User: The target is a protein-tyrosine-phosphatase from Mortierellaceae, possibly just one domain of it: MFEQPIYSPSIMREMQEILPGLFLSGSGPAESRHYLQEKGITHVVQVTDMFPVPRFPGEFTYKIIAVPDMDETNLIKYFPETHTFIQGALDQGGKVLVHCMAGASRSVTIVCAYMMKTKGMSAAEALLAVQALRPIAE

The starting nanobody, numbered sequentially along its chain: QVQLVESGGGLVQAGGSLRLSCAASGSISNFIVSGWYRQAPGKQRELVAAIASNGFTYYADSVKGRFTLSRDNAKNTVYLQMNSLKPEDTAVYYCNVVLERRYWGQGTQVTVSS

The two are predicted to dock like this:
């Protein structure tokens, strides 16, 4: 009898639960309907420098943030709306995925901003916490 | 509710050492971040050192190489070893942890005399 392999998630091909109900990934996990359903995702924050349509719009609620991947952040102006979206989803018992292309910069910034506002963390503390679960985070 | 109890503060001469301890009522492995802030008279409270769930640490530039943050998960305690102390390290030191929100200890006075 052979044993079915249990796929160990790699950081690059999996999503990490940073806070209860709040997940972070690159684009790969975000493009898999089965994986999103398996994790129970209900809401998606999609951060992109292109303007794609949501992959599964009838199945998940999307917030799309169209920003270039740049050293200087233009993300600050989006923090109020992403906070409201994430908090609203979590308050309803939903689960939120925040993703960008690699899940290393823009999506990390959004999650850190949420942690700073909701938990009173400094930027250094928020980044440290994310890096503990997703080491490629910048 | 998480309760934090600090100990180990006191008066020490410049160049000396102190070890601060912070015992937590909950499992420290469940905290998102644990660490120490300090507040000198007339100044804002500032982050000194933090440790994440995986053991990664952060240190403020002013204390790097002199302070070491560690933890003992079995005792639910975090430690701040402070070496080569300077008068500018004089402050009330606050243990803190983040779980669903940030919790603070009562503070312990560290005074470094020249």
């Amino acid at each position: 009898m052979f044993e079915q392999p249990i796929y160990s998630p790699s950081i690059m091909r999996e999503m990490q639960e940073i806070l209860p109900g709040l997940f972070l990934s690159g684009s790969g996990p975000a493009e898999s309907r089965h994986y999103l359903q398996e994790k129970g995702i209900t809401h998606v924050v999609q951060v992109t420098d292109m303007f794609p349509v949501p992959r599964f719009p009838g199945e998940f609620t999307y917030k799309i943030i169209a920003v270039p991947d740049m050293d200087e952040t233009n993300l600050i102006k989006y923090f109020p709306e992403t906070h409201t979206f994430i908090q609203g989803a979590l308050d309803q018992g939903g689960k939120v995925l925040v993703h960008c292309m690699a899940g290393a910069s823009r999506s990390v910034t959004i999650v850190c901003a949420y942690m700073m506002k909701t938990k009173g963390m400094s930027a250094a503390e928020a980044l440290l916490a994310v890096q503990a679960l997703r080491p490629i985070a910048e | 509710q998480v309760q934090l109890v600090e100990s180990g503060g006191g008066l020490v001469q410049a160049g000396g050492s102190l070890r601060l301890s912070c015992a937590a009522s909950g499992s420290i492995s469940n905290f998102i971040v644990s660490g120490w802030y300090r507040q000198a008279p007339g100044k804002q409270r500032e982050l000194v050192a933090a440790i994440a769930s995986n053991g990664f640490t952060y240190y403020a530039d002013s204390v790097k190489g002199r302070f070491t943050l560690s933890r003992d998960n079995a005792k639910n305690t975090v430690y701040l070893q402070m070496n080569s102390l300077k008068p500018e390290d004089t402050a009330v030191y606050y243990c803190n942890v983040v779980l669903e929100r940030r919790y603070w200890g009562q503070g312990t006075q560290v005074t470094v005399s020249s």

Advisor: Every structure and outcome here comes from computational prediction rather than measurement.

User: How does glycine in place of the binder's Ser53, a CDR2 residue grazing target Ala132, alter the interaction?

Advisor: The predicted interaction is essentially unaltered, so the starting design remains the running best. Glycine makes no lasting contact, suggesting serine contributes little.

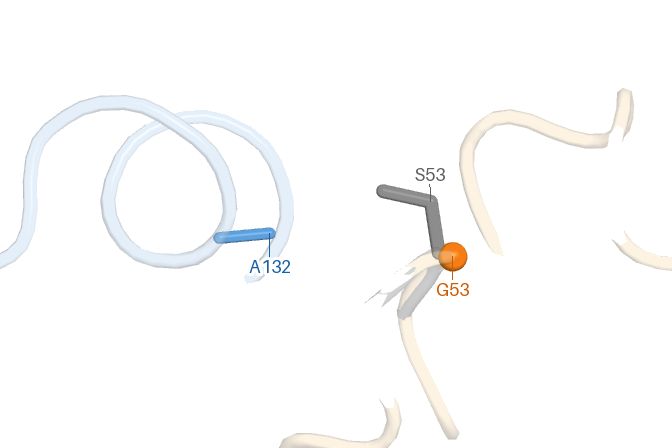
Glycine in place of Ser53 near Ala132, with the old side chain gray, the new residue orange and the target blue. Each close-up shows one of several predicted models, with close polar atoms joined by dashes; the text goes by what most predictions agree on, which may be fewer bonds.

User: In CDR3, Arg102 forms a salt bridge with target Glu125 and hydrogen-bonds to the target's Gly120 backbone. Can I order lysine there without losing binding?

Advisor: Yes, predicted binding improves, and this becomes the running best. Lysine keeps the salt bridge, though not the hydrogen bond. Its smaller charged tip may fit better beside Glu125.

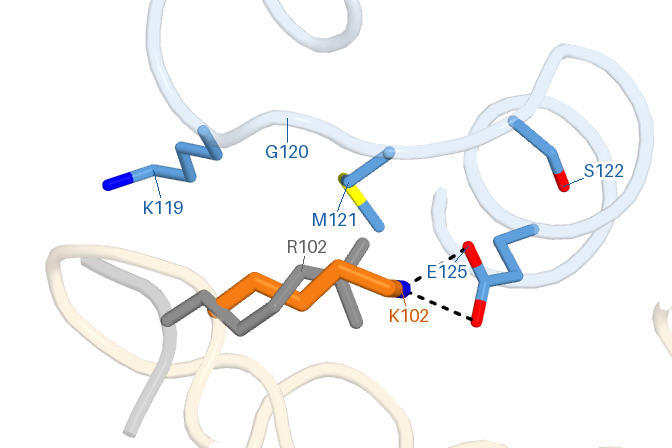
Lysine in place of Arg102, with target Gly120 and Glu125.

User: Next come valine in place of Thr57, arginine in place of Leu99 and tryptophan in place of Glu100. On the target, Thr57 brushes Leu128, Leu99 brushes Lys119, and Glu100 makes a backbone hydrogen bond to Lys119. Would this outcompete the running best?

Advisor: No, it is predicted to lose badly. Val57 still brushes Leu128, and both Arg99 and Trp100 make backbone hydrogen bonds to Lys119. Adding positive charge and removing negative charge near that lysine may hurt, but no mutation is isolated.

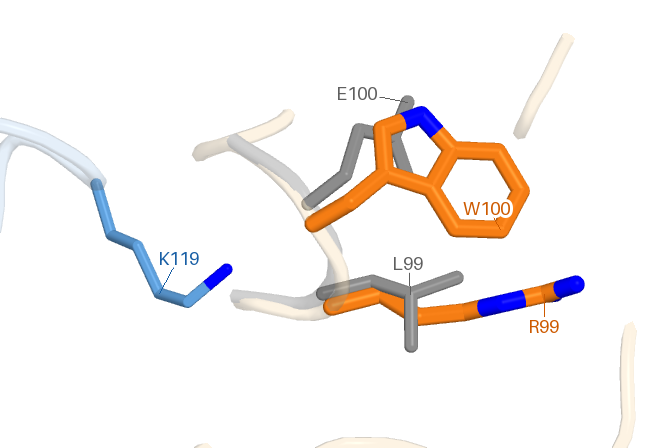
Arginine in place of Leu99 and tryptophan in place of Glu100, beside target Lys119.

User: Val98 in CDR3 rests against target Lys119 and Met121. Would tyrosine there destabilise the complex?

Advisor: Yes, the modelled complex is less stable, so valine stays. Tyrosine keeps those partners, but the binder shifts: Ile32 reaches target Ala129, Asn54 hydrogen-bonds to the Gln131 backbone, and Val33 trades Glu125 for Leu128. The larger ring may disturb the fit.

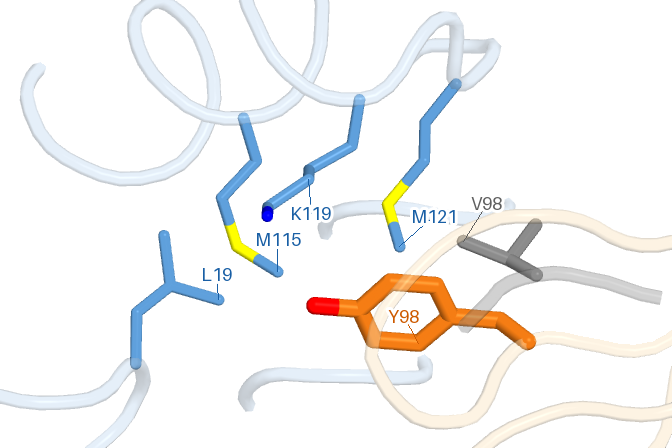
Tyrosine in place of Val98, with target Lys119 and Met121.

User: Asn96 in CDR3 lightly contacts target Glu125. Is arginine there worth synthesizing for tighter binding?

Advisor: No, predicted binding is far worse, and the binder has no reliable placement. Despite its complementary charge, arginine may be too long for this spot.

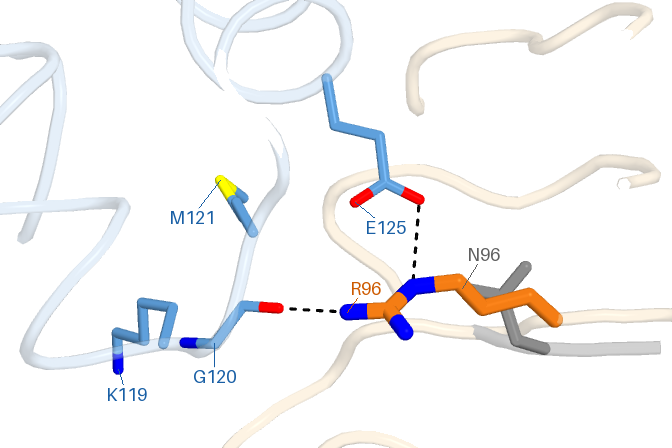
Arginine in place of Asn96, near target Met121 and Glu125.

User: What does glutamine in place of Lys102, the salt-bridge partner of target Glu125, do to the interaction?

Advisor: The predicted interaction is greatly diminished, with no trustworthy bound arrangement. Glutamine is neutral, so the lost charge pairing is the likely cause. Lysine stays.

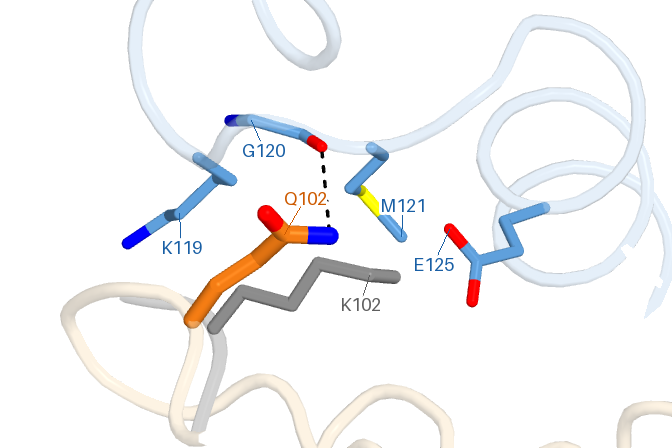
Glutamine in place of Lys102, near target Gly120 and Glu125.

User: Phe56 in CDR2 lies against target Gln4, Pro5 and Gln131. Can I safely order arginine there?

Advisor: Yes, binding is expected to improve, making this the running best. Arginine leaves Gln4 and Pro5, lies along Leu128 and Gln131, and hydrogen-bonds to Gln131. Its hydrocarbon stem and polar tip probably suit this mixed surface.

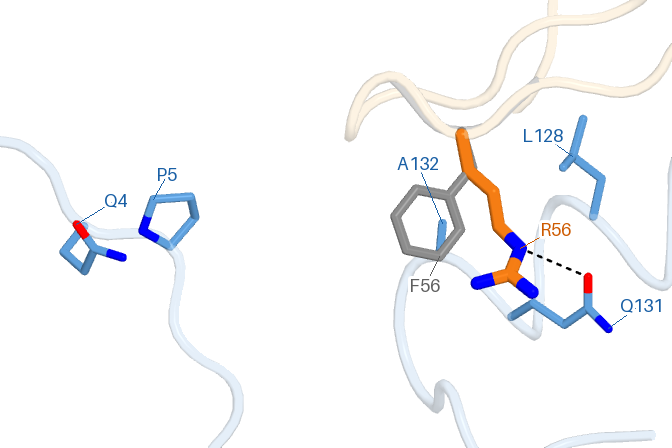
Arginine in place of Phe56, with target Gln4, Pro5, Leu128 and Gln131.

User: With Arg56 present, Lys102 pairs with target Glu125 and also hydrogen-bonds to the Gly120 backbone. Would glutamine at 102 now outcompete the running best?

Advisor: No, it is predicted to fall far behind. Glutamine nestles against Gly120 and keeps that hydrogen bond, but the salt bridge is gone, again pointing to charge as what matters.

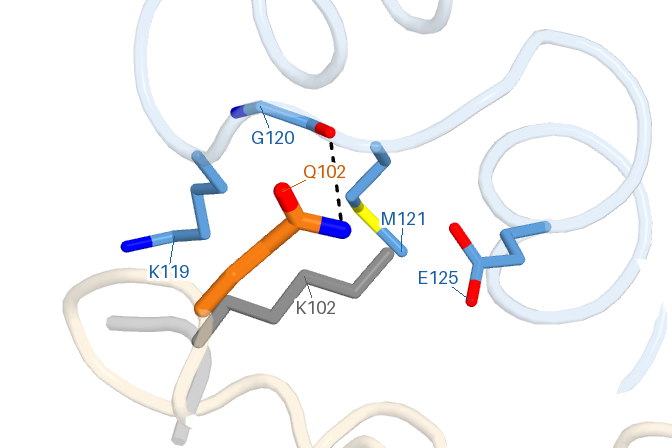
Glutamine in place of Lys102 in the Arg56 design, with target Gly120 and Glu125.

User: Tyr58 in CDR2 covers target Ala124 and Leu128. Would you expect valine there to destabilise the complex?

Advisor: No, predicted stability is about the same, and the running best stands. Valine retains only Leu128, so the ring seems dispensable. Elsewhere, binder Leu99 gains a backbone hydrogen bond to Lys119, while Lys102 loses its bond to Gly120.

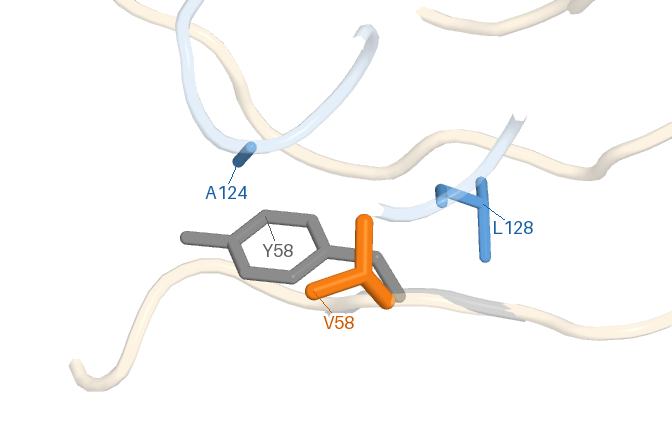
Valine in place of Tyr58, with target Ala124 and Leu128.

User: Ser53 now has no consistent target contact. Is arginine there worth making?

Advisor: Probably not; predicted binding is about level, so serine stays. Arginine finds no partner either, which may explain the tolerance. The hydrogen bonds of Leu99 and Lys102 change as in the previous round.

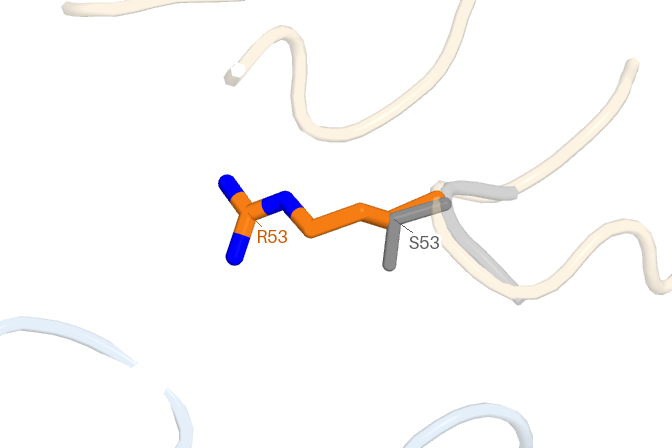
Arginine in place of Ser53, with no target residue close enough to draw.

User: Now combine methionine in place of Ser34, in CDR1, with arginine in place of Ser53 and valine in place of Tyr58. Neither serine holds a contact, while Tyr58 meets target Ala124 and Leu128. How does the interaction change?

Advisor: The predicted interaction is enhanced, and all three mutations enter the running best. Met34 and Arg53 make no stable target contact, and Val58 keeps Leu128. Binder Ile32 gains target Leu19, and Val33 gains Leu128. Since Arg53 and Val58 were each neutral alone, Met34 may reposition CDR1, or the mutations may work only together.

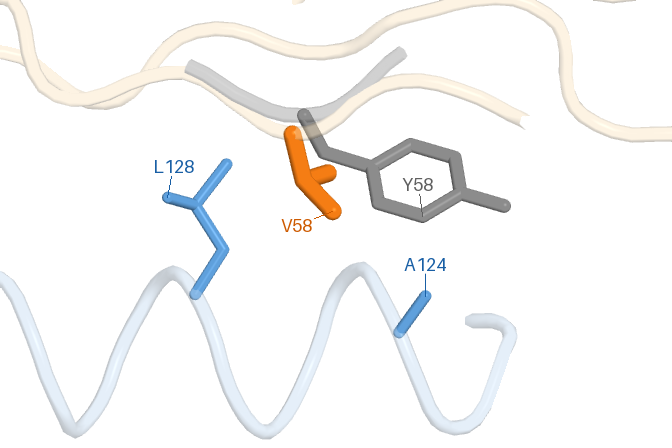
Valine in place of Tyr58 within the triple variant, with target Ala124 and Leu128.

User: Can I order tyrosine in place of Ile32, with glycine in place of both Val33 and Arg56, without losing binding? On the target, Ile32 touches Leu19 and Lys119; Val33 touches Met121, Glu125, Leu128 and Ala129; and Arg56 touches Leu128 and hydrogen-bonds to Gln131.

Advisor: No, predicted binding drops, so these are left out. Tyr32 keeps isoleucine's partners, but Gly33 loses its grip and Gly56 only skims Leu128. Binder Val58 gains Ala124, while Asn54 loses a hydrogen bond to the Ala132 backbone. The missing side chains plausibly cost packing, though their effects cannot be separated.

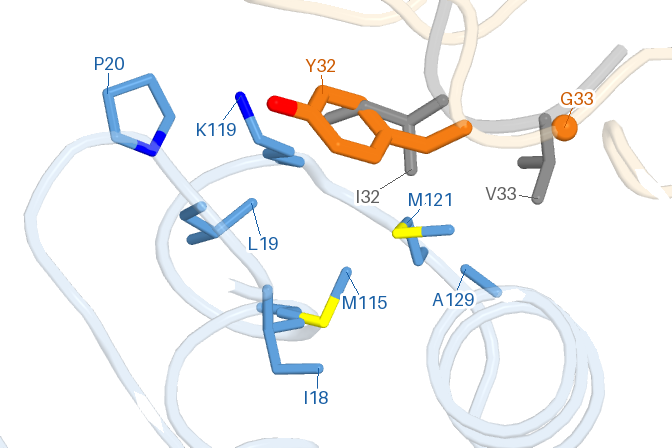
Tyrosine in place of Ile32 and glycine in place of Val33, near target Leu19, Lys119, Met121 and Ala129.

User: From those same contacts, would leucine in place of Ile32, serine in place of Val33 and isoleucine in place of Arg56 outcompete the running best?

Advisor: No, they are predicted to lose heavily. Leu32 adds target Met121, Ser33 keeps only Glu125, now hydrogen-bonded, and Ile56 meets Phe2 and Leu128 without Gln131. Val58 and Asn54 change as in the last round. Lost nonpolar packing at 33 and lost polar contact at 56 are both suspects.

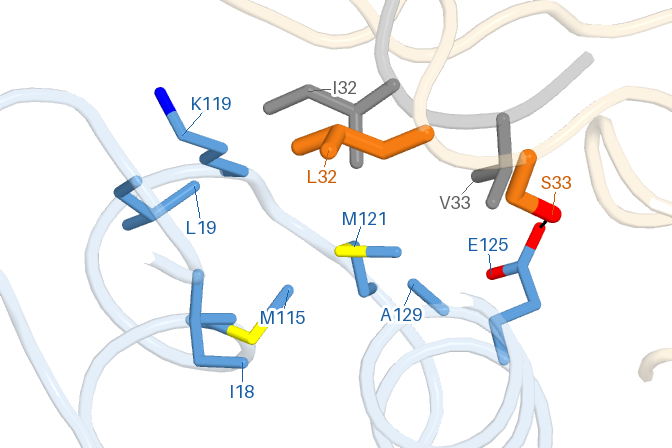
Leucine in place of Ile32 and serine in place of Val33, near target Leu19, Lys119, Met121 and Glu125.

User: Would tyrosine in place of Val33, glutamate in place of Leu99 and serine in place of Lys102 destabilise the complex? Val33 sits among target Met121, Glu125, Leu128 and Ala129, Leu99 grazes Lys119, and Lys102 pairs with Glu125.

Advisor: Yes, severely in the prediction, which finds no dependable binding arrangement. Removing the charge at 102 fits the earlier glutamine losses, although a crowded Tyr33 or the new glutamate could contribute. None is kept.

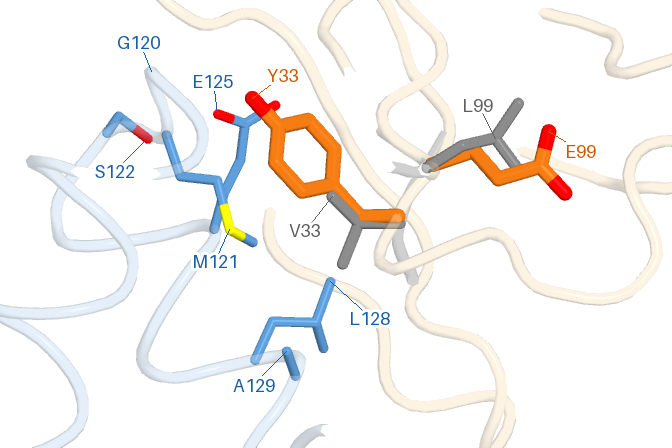
Tyrosine in place of Val33 and glutamate in place of Leu99, overlaid on the earlier design's pose near target Met121, Glu125 and Leu128.

User: Ile51 in CDR2 only just reaches target Leu128. Is valine there worth synthesizing?

Advisor: No, it is predicted to bind worse, so isoleucine stays. Valine still grazes Leu128, but binder Ile32 loses target Leu19. Ile51 may support the neighbouring loop from within.

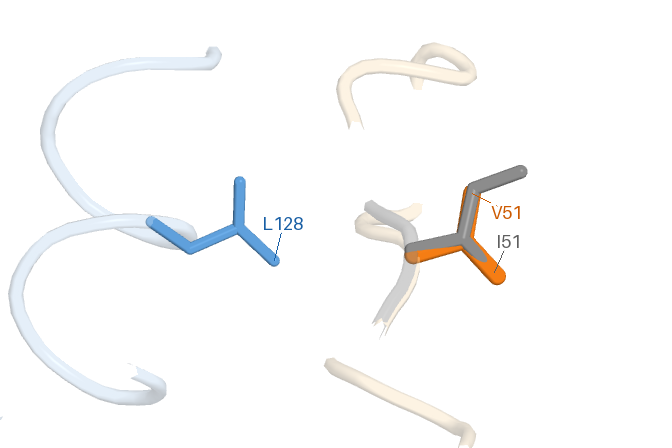
Valine in place of Ile51, near target Leu128.

User: How does aspartate in place of Asn96, at the fringe of target Glu125, affect the interaction?

Advisor: The predicted interaction is about unchanged, and the running best stands. Aspartate brings a like charge near Glu125 without evident penalty. Given the arginine result, size may matter more than charge here.

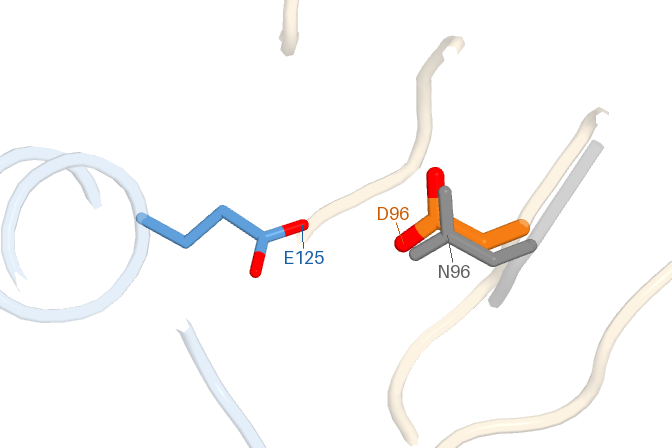
Aspartate in place of Asn96, beside target Glu125.

User: Which design is best overall, and what does this target want?

Advisor: The round eleven design, carrying Met34, Arg53, Arg56, Val58 and Lys102, is predicted to bind far better than the start, with a confidently modelled interface: QVQLVESGGGLVQAGGSLRLSCAASGSISNFIVMGWYRQAPGKQRELVAAIARNGRTVYADSVKGRFTLSRDNAKNTVYLQMNSLKPEDTAVYYCNVVLERKYWGQGTQVTVSS

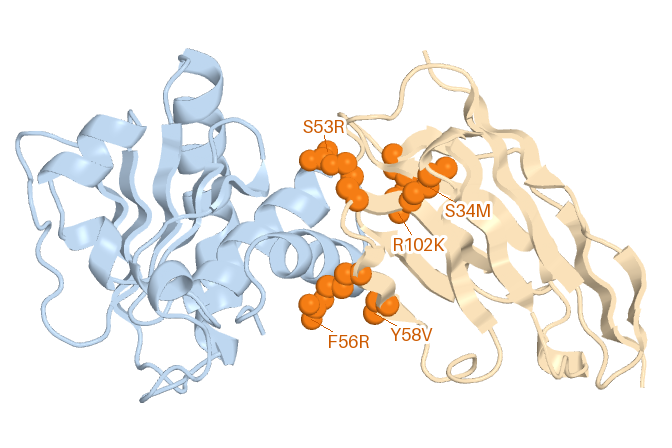
The final complex, with the target pale blue, the binder pale orange and the mutated side chains as orange spheres.

The predictions favor a binder built around the target's helical Glu125, with a positive charge at 102, preferably lysine. Framework Tyr37 hydrogen-bonds to the same glutamate, and Leu47 lies against it.

They also favor compact nonpolar side chains nearby: binder Val33 and Val98 against target Met121, Ile32 against Leu19 and Lys119, and Ala52 and Val58 against Leu128, with Ile51 retained. Arginine suits 56, reaching target Gln131, while binder Asn54 and Glu100 provide hydrogen bonds to Ala132 and Lys119. Position 53 is permissive, and Met34 is supported only in combination.

The changes to avoid are neutralising 102, introducing bulk at 96 or 98 and, less certainly, replacing Val33 and Arg56 together.